The starting design is a 64-residue minibinder that sets its second and third helices, and the loops flanking them, against an archaeal BPL/LPL catalytic domain-containing protein. All structures and outcomes here are computed, so experiments might show something different.

Target sequence: MKTMSLRVLFFEKPENPYFNLAFEEALARACSIEEKCFVLRVWRNRKAIVVGYLRNVSDEVHVSLAKTRNIPIVRRFTGGGAVYHDMGNLNYTLVIKDSRIKKTIDHAYMYILNGILTALKNLGLNPETRNVNDVVINGWKISGVAASLRWNTIFLHGSLLINADLKTLYEVLIIPPKNQPYKNIDPVKYRVNNLSTIVGRRISFWEIVNLIIDGFSETLGLEPVFDKPTSLEVELAEKLYLGRYMRSQWNLQRKSISEFKLLEREICEVLSKSKRQ

Starting binder sequence: SKKERAKEILEKRYGKYGDNLQSIRRIFKEGDSEEVKDAVSFLLETSNEFSKEDRKFLEDYINE

Predicted structure:
């Protein structure tokens, strides 16, 4: 039996959510040129609103208020709605490439989310999945999840509410978003709570991180190995950050500019060179 | 129309994901040709659960 490991990355720049989100795409891109890849990243933003790729920012976010409070608005490459991040909100990212794993969005949610569900069960809770990709405890949403199959890679990330500032969350997000296409949205989608409140005690960052590592290790059948970002991952992240993720045309407008096309060529060249080596 | 058929294919695939359905309807109503093609490309790449016929139709649509 070939020995496989789950690479665990504790790599974050909480003061720079633009770089943090660029690194998410860098992980997916770096993984795409590997034959097999299993990466778990745990990370935080000090303060940010993160908007899904296709969303109109003004439908999701009270933009003037976010600006007044110096809360960055960052667009991610995955779909879904807006979320609020702070240091009481833990983000988890799983990047997988393996020809033996069924590569569908529905299968990714059903299979890979079990790592988070296992972690929460080991905290003594009874979690369930609602609306395909929401994690719910006692009728409260505590994590939202988005996924992507881009670049022939399974990418899943979510945000887990531990002790987040829910007042700010409800003030800066438009809930429900403007221009809803239909009226039968499960109200749990907007009924969020913190794990610390549900459990009735403070929960340390490392307690949750260890539970998440164990949950994914068990679900995937892989030994966790702590690691640092590779030079490729860092190079990709820096190019994505400077060329796209720090720019308002990406974050606020979702408009193509010539710099994004140049960036895509640069990324492909870096990946091609690395693959040949 | 080809645009309407593309919208119907995407709504069928993503109908159970309300967040994506909202985006599909807004972009197809309000977006220019490039914005619509970008959204179709994104949604096609995000999932591989389209039939062969639907995938080819969407790919042809993007490349017009």
């Amino acid at each position: 039996m070939k020995t496989m490991s789950l690479r665990v990355l504790f790599f974050e720049k909480p003061e720079n959510p633009y770089f943090n989100l660029a690194f998410e795409e860098a992980l997916a891109r770096a993984c795409s040129i590997e034959e097999k890849c299993f990466v778990l990243r745990v990370w935080r933003n000090r303060k940010a609103i993160v908007v899904g790729y296709l969303r109109n920012v003004s439908d999701e976010v009270h933009v003037s208020l976010a600006k007044t409070r110096n809360i960055p608005i960052v667009r991610r490459f995955t779909g879904g709605g807006a979320v609020y991040h702070d240091m009481g909100n833990l983000n988890y990212t799983l990047v997988i490439k393996d020809s033996r794993i069924k590569k569908t969005i529905d299968h990714a949610y059903m299979y890979i989310l079990n790592g988070i569900l296992t972690a929460l069960k080991n905290l003594g809770l009874n979690p369930e999945t609602r609306n395909v990709n929401d994690v719910v405890i006692n009728g409260w949403k505590i994590s939202g999840v988005a996924a992507s199959l881009r670049w022939n890679t399974i990418f899943l990330h979510g945000s887990l509410l531990i002790n987040a500032d829910l007042k700010t969350l409800y003030e800066v997000l438009i809930i429900p978003p403007k221009n809803q296409p239909y009226k039968n949205i499960d109200p749990v989608k907007y009924r969020v709570n913190n794990l610390s409140t549900i459990v009735g005690r403070r929960i340390s960052f490392w307690e949750i991180v260890n539970l998440i590592i164990d949950g994914f290790s068990e679900t995937l059948g892989l030994e966790p190995v702590f690691d640092k970002p590779t030079s490729l991952e860092v190079e990709l992240a820096e190019k994505l950050y400077l060329g796209r993720y720090m720019r308002s045309q990406w974050n606020l407008q979702r408009k193509s500019i010539s710099e994004f096309k140049l960036l895509e060529r640069e990324i492909c060249e870096v990946l091609s060179k690395s693959k040949r080596q | 129309s080809k645009k309407e058929r593309a919208k119907e294919i995407l709504e069928k695939r993503y109908g159970k994901y309300g967040d994506n359905l909202q985006s599909i309807r807004r972009i197809f109503k309000e977006g220019d040709s490039e914005e619509v093609k970008d959204a179709v490309s994104f949604l096609l790449e995000t999932s591989n659960e389209f039939s062969k016929e639907d995938r080819k139709f969407l790919e042809d649509y993007i490349n017009e």

In the loop before helix 2, binder Lys16 and Tyr17 meet target Asp106. Helix 2 lies along target Leu54 and Arg55 and reaches the target loop carrying Tyr182. Helix 3 covers target Tyr53 and forms salt bridges with target Arg150 and Arg254.

## Trial 1: Position 16

Q: Binder Lys16 forms a salt bridge with target Asp106. Does changing Lys16 to Arg hurt predicted binding?

A: No, it helps. Arginine keeps the salt bridge and also rests against target Val132, so its broader tip probably fills the site better. This design becomes the parent, the best so far and the base for further edits.

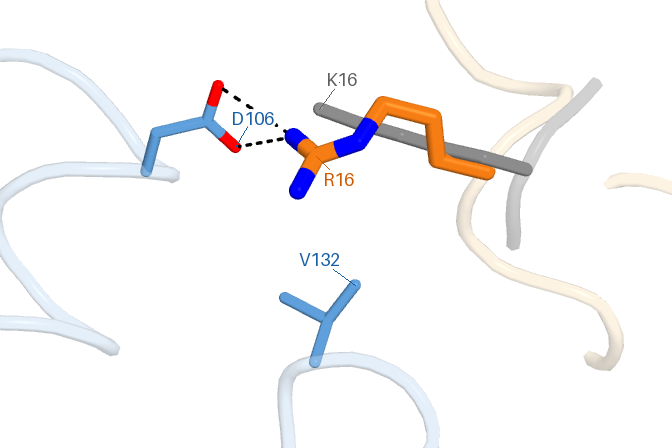
Lys16 to Arg beside target Asp106 and Val132, with the old side chain gray, the new one orange and target residues blue. These views use one predicted model apiece and draw its polar contacts as dashes; the text follows the consensus of the predictions, so the two can differ.

## Trial 2: Position 20

Q: Binder Asn20, in helix 2, only grazes target Arg55, Gly79 and Gly80. How does binding shift, if at all, with Asn20 to Arg?

A: The prediction shifts sharply downward. Arginine merely brushes target Tyr109 and Ala147, while binder Gln22 loses its hydrogen bond to target Arg55 and binder Glu35 its salt bridge to target Arg254. A long, positive side chain may fit poorly here. The parent stays.

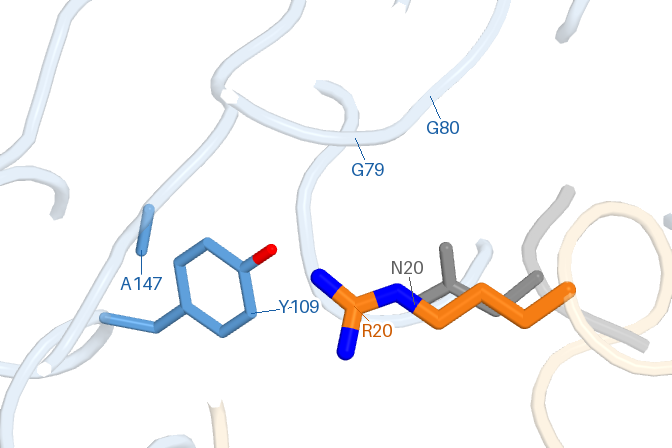
Asn20 to Arg, with target Gly79, Gly80, Tyr109 and Ala147.

## Trial 3: Position 46

Q: Binder Thr46, in helix 3, touches target Ser148 and shares a backbone hydrogen bond with target Leu149. Up, down or flat: binding after Thr46 to Glu?

A: About flat, as modelled. Glutamate still touches target Ser148, but the backbone bond goes, as does the bond from binder Gln22 to target Arg55. The contacts do not show what offsets these losses. The edit is not kept.

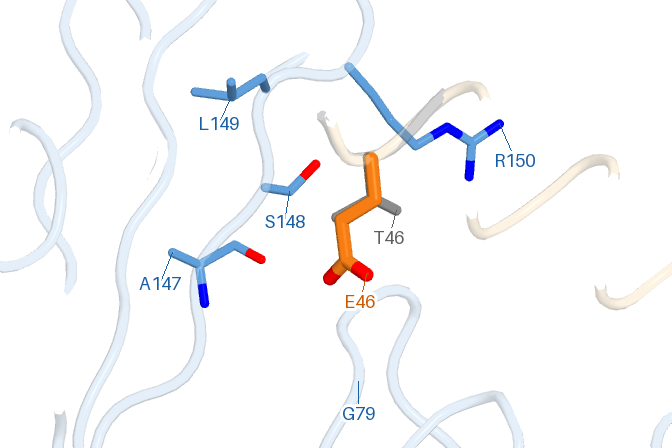
Thr46 to Glu, with target Ser148, Leu149 and Arg150.

## Trial 4: Positions 21, 23 and 45

Q: In helix 2, binder Leu21 lies against target Tyr182, and binder Ser23 touches target Leu54 and hydrogen-bonds to target Arg55. In helix 3, binder Glu45 pairs with target Arg150. Do Leu21 to Met, Ser23 to Ala and Glu45 to Phe together hurt binding?

A: Yes, predicted binding suffers. Methionine finds no steady contact, and alanine and phenylalanine keep their neighbors but give up the hydrogen bond and salt bridge. Binder Arg16 and Tyr17 also lose their bonds to target Asp106. Lost polar pairing is a plausible cause, though no single edit can be blamed. The parent stays.

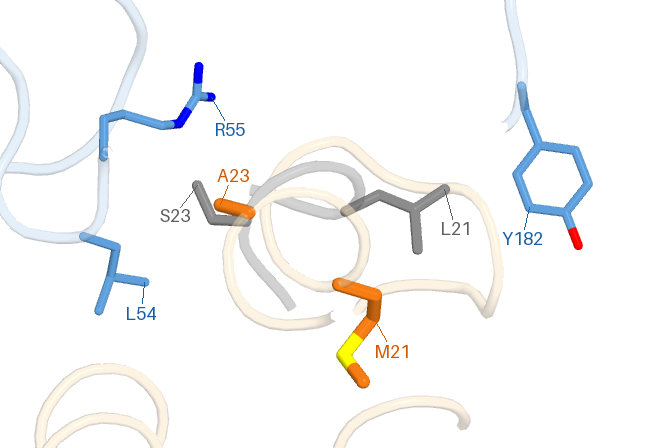
Ser23 to Ala and Leu21 to Met, with target Leu54, Arg55 and Tyr182.

## Trial 5: Positions 18, 42 and 46

Q: Binder Gly18, in helix 2, has no steady target contact. In helix 3, binder Phe42 covers target Tyr53, Leu54, Thr78 and Gly79, and binder Thr46 meets target Ser148 and Leu149. How does binding shift, if at all, with Gly18 to Pro, Phe42 to Tyr and Thr46 to Glu?

A: It shifts upward in the prediction. Proline nestles against target Asn131 and Tyr182, tyrosine hydrogen-bonds to the backbone of target Phe77 and Gly79, and glutamate bonds to target Ser148 and the Leu149 backbone. Binder Asp19 also gains a hydrogen bond to target Asn133. Proline may stiffen the start of the helix as well as add contact, but this trial cannot divide the credit. All three edits enter the parent.

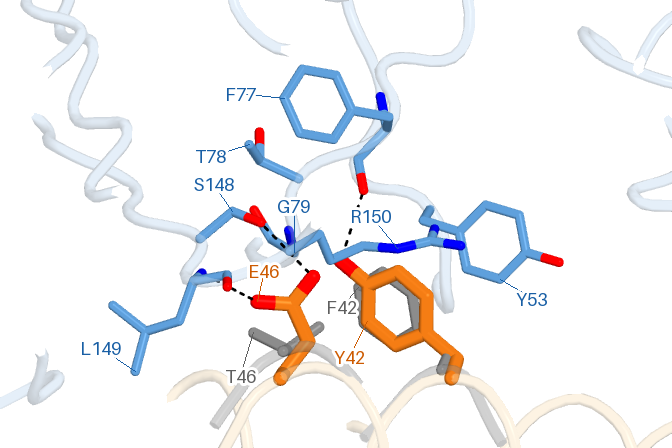
Phe42 to Tyr and Thr46 to Glu, with target Tyr53, Phe77, Gly79, Ser148 and Leu149.

## Trial 6: Positions 18, 42 and 49

Q: Binder Pro18 meets target Asn131 and Tyr182, binder Tyr42 lies on target Tyr53, Leu54 and Arg150, and binder Glu49, in a loop, touches target Thr104. Up, down or flat after Pro18 to Asp, Tyr42 to Gly and Glu49 to Gln?

A: Far down in predicted binding, and the binder docks differently. Aspartate and glycine hardly reach the target, and glutamine lands on target Tyr182. Removing both rings probably takes away surfaces that seat the binder, although the edits are not separated. None is kept.

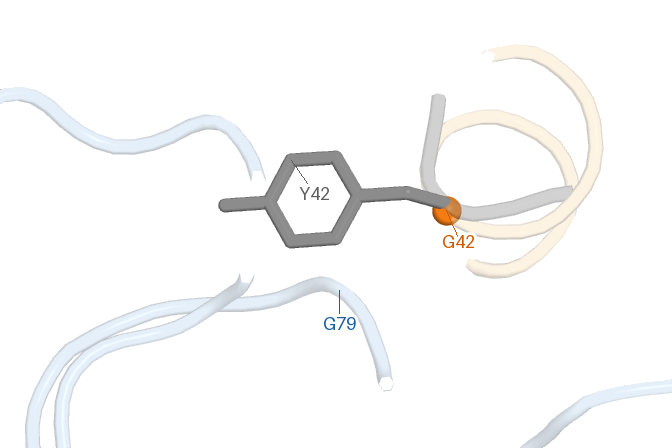
Tyr42 to Gly near target Gly79, with the old binder laid onto the new pose.

## Trial 7: Positions 38, 46 and 49

Q: Binder Asp38, in helix 3, bonds to target Tyr53 and Arg254. Binder Glu46 bonds to target Ser148 and Leu149, and binder Glu49 touches target Thr104. Do Asp38 to Glu, Glu46 to Leu and Glu49 to Lys hurt binding?

A: Yes, modelled binding suffers badly. The longer acid at position 38 loses its bonds, leucine touches target Ile105 and Ser148 without hydrogen bonding, and lysine remains on target Thr104. The loss of polar links along helix 3 may explain the combined result. The parent stays.

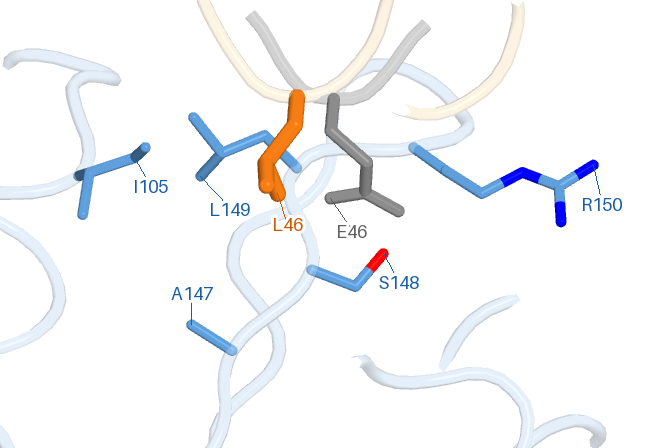
Glu46 to Leu, with target Ile105, Ser148, Leu149 and Arg150.

## Trial 8: Position 17

Q: Binder Tyr17 lies against target Ile105, Tyr109 and Val132 and hydrogen-bonds to target Asp106. How does binding shift, if at all, with Tyr17 to Asp?

A: Predicted binding falls steeply. Aspartate loses these contacts and only skims target Tyr182. A short acid probably cannot cover this largely hydrophobic patch, and target Asp106 may repel it. Tyrosine stays.

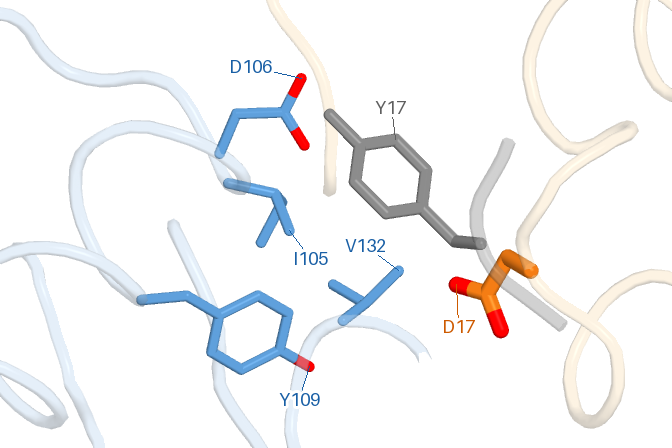
Tyr17 to Asp, with target Ile105, Asp106, Tyr109 and Val132.

## Trial 9: Position 23

Q: Binder Ser23 sits against target Leu54 and hydrogen-bonds to target Arg55. Up, down or flat after Ser23 to Lys?

A: Far down, by prediction. The binder takes a different pose, with lysine bonding to target Asn56 and the Leu54 backbone. The original arrangement seems to need a small polar residue here, and new hydrogen bonds do not make up for disturbing it. Serine stays.

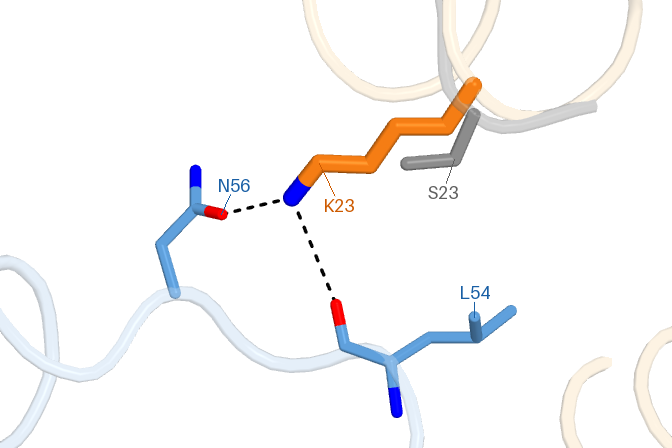
Ser23 to Lys near target Leu54 and Asn56, with the old binder laid onto the new pose.

## Trial 10: Positions 16, 18 and 22

Q: Binder Arg16 pairs with target Asp106, binder Pro18 meets target Asn131 and Tyr182, and binder Gln22, in helix 2, touches target Arg55 and Gln180. Do Arg16 to Gln, Pro18 to Ala and Gln22 to Asn hurt binding?

A: Yes, computed binding is much weaker. The salt bridge disappears, alanine touches target Tyr182 and Ile185, and asparagine leaves target Arg55 and bonds to the backbone of target Tyr182. The missing charge pair and proline could both matter. The parent stays.

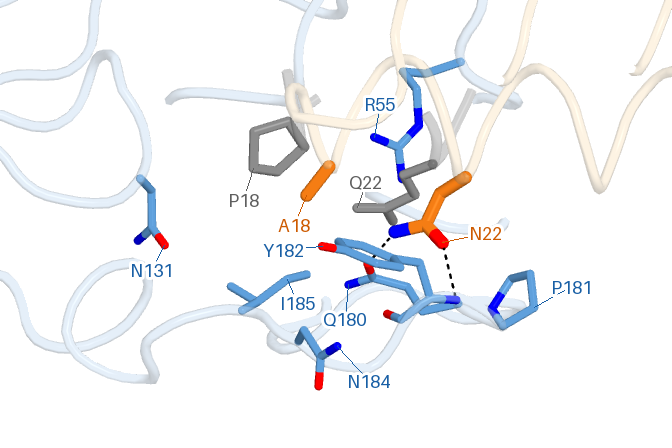
Gln22 to Asn and Pro18 to Ala, with target Arg55, Asn131, Gln180, Tyr182 and Ile185.

## Trial 11: Positions 14, 21 and 23

Q: Binder Tyr14, in helix 1, has no steady target contact. Binder Leu21 touches target Tyr182, and binder Ser23 meets target Leu54 and Arg55. How does binding shift, if at all, with Tyr14 to Thr, Leu21 to Val and Ser23 to His?

A: The prediction drops a long way, and the pose moves. Neither threonine nor valine holds a contact, while histidine bonds to target Arg55 but leaves target Leu54. Binder Asp19 loses its backbone bond to target Arg55. Crowding at position 23 would fit trial 9, though the other edits may contribute. None is kept.

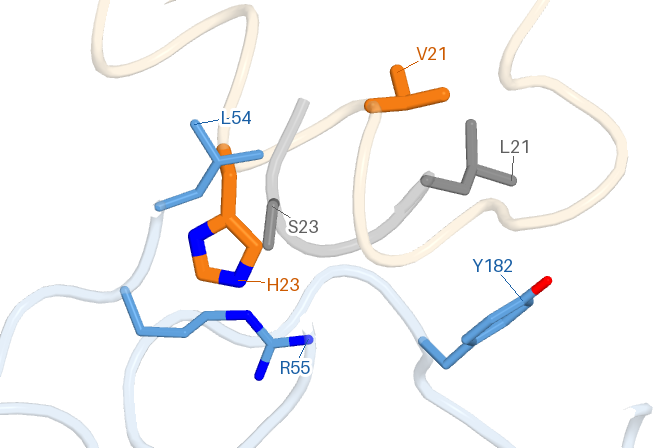
Ser23 to His and Leu21 to Val, with target Leu54, Arg55 and Tyr182.

## Trial 12: Positions 26, 38 and 42

Q: Binder Arg26, in helix 2, pairs with target Asp59. Binder Asp38 bonds to target Tyr53 and Arg254, and binder Tyr42 reaches across target Leu54 to the Phe77 and Gly79 backbone. Up, down or flat after Arg26 to Leu, Asp38 to Glu and Tyr42 to Thr?

A: Sharply down, as modelled. Leucine touches target Arg55 and glutamate bonds to target Ser256, with neither keeping a salt bridge. Threonine retains only target Tyr53 and Arg150. Lost charge pairing and thinner packing are both plausible causes. The parent stays.

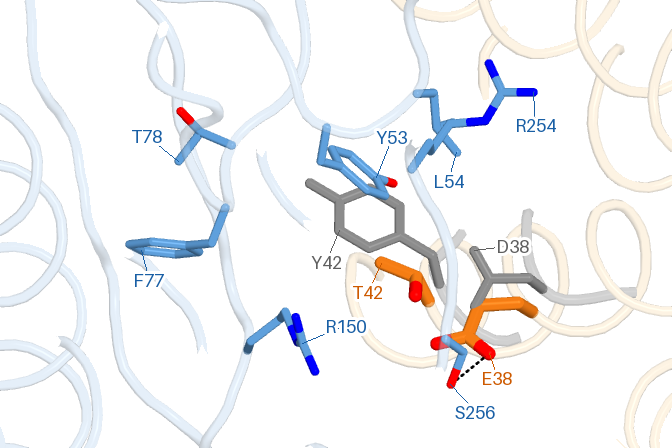
Tyr42 to Thr and Asp38 to Glu, with target Tyr53, Leu54, Arg150, Arg254 and Ser256.

## Trial 13: Position 42

Q: Binder Tyr42 hydrogen-bonds to the backbone of target Phe77 and Gly79. Does Tyr42 to Phe hurt binding?

A: No, it is predicted to be essentially neutral. Phenylalanine lacks those bonds but covers target Tyr53, Leu54, Thr78 and Gly79, suggesting that the ring matters more than the hydroxyl. Together with trial 3, this points toward binder Pro18 for the gain in trial 5, although that edit is never tested alone. The parent keeps tyrosine.

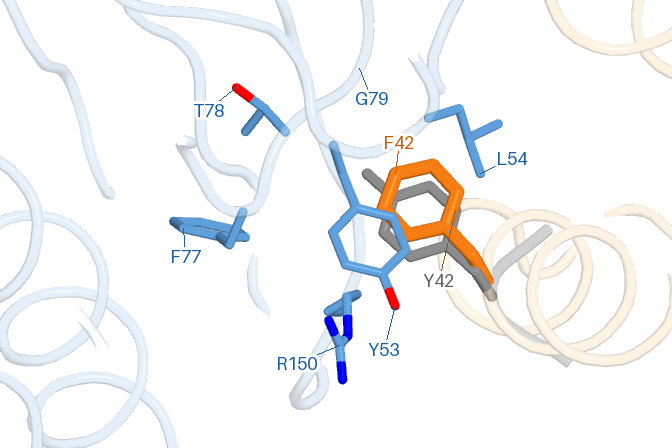
Tyr42 to Phe, with target Tyr53, Leu54, Phe77, Thr78 and Gly79.

## Trial 14: Positions 25, 26 and 48

Q: Binder Arg25, in helix 2, lies on target Pro181 and Tyr182, binder Arg26 pairs with target Asp59, and binder Asn48, in a loop, grazes target Lys103. How does binding shift, if at all, with Arg25 to Gln, Arg26 to Phe and Asn48 to Gly?

A: It shifts far downward in the prediction. Glutamine keeps only target Pro181, phenylalanine turns to target Asn179 and Gln180, and glycine makes little contact. The salt bridge to target Asp59 is gone, as is the one between binder Asp19 and target Arg55, which may explain the combined loss. The parent stays.

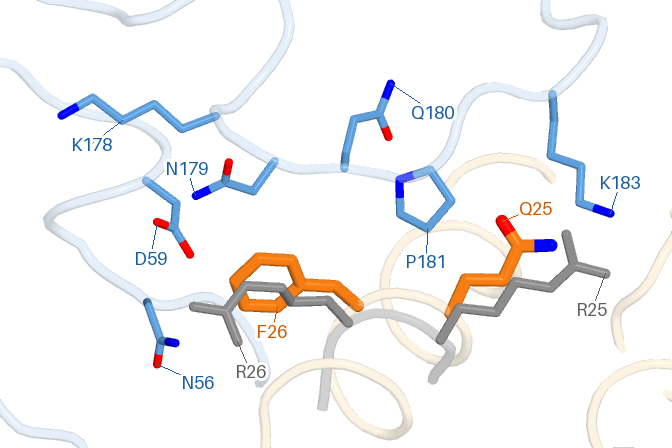
Arg26 to Phe and Arg25 to Gln, with target Asp59, Asn179, Gln180 and Pro181.

## The final design

The best design comes from trial 5 and carries Lys16 to Arg, Gly18 to Pro, Phe42 to Tyr and Thr46 to Glu. It is predicted to bind far better than the start, with a confidently modelled interface.

Final binder sequence: SKKERAKEILEKRYGRYPDNLQSIRRIFKEGDSEEVKDAVSYLLEESNEFSKEDRKFLEDYINE

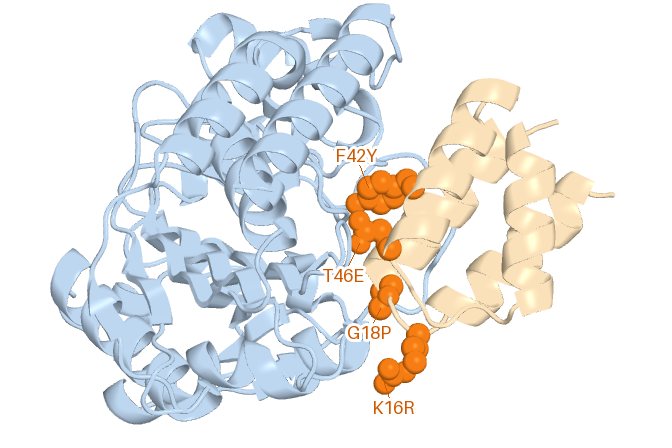
The final complex, with the target pale blue, the binder pale orange and the changed side chains as orange spheres.

The predictions favor aromatic rings at two binder positions: Tyr17 on target Ile105, Tyr109 and Val132, and tyrosine or phenylalanine at 42 on target Tyr53 and Leu54. They also favor arginine at binder position 16, beside target Asp106, and a small hydrogen-bonding serine at binder position 23.

Grouped edits give less direct support to binder Pro18 and Leu21 against target Tyr182, binder Arg26 opposite target Asp59, and the short binder Asp38 by target Tyr53 and Arg254. Binder position 46 accepts threonine or glutamate. Binder Asp19 bridges target Arg55 and Lys189 but is never varied.

In the binder, the predictions argue against aspartate at 17, long positive side chains at 20 or 23, and combinations that remove the ring at 42 or break the surrounding salt bridges.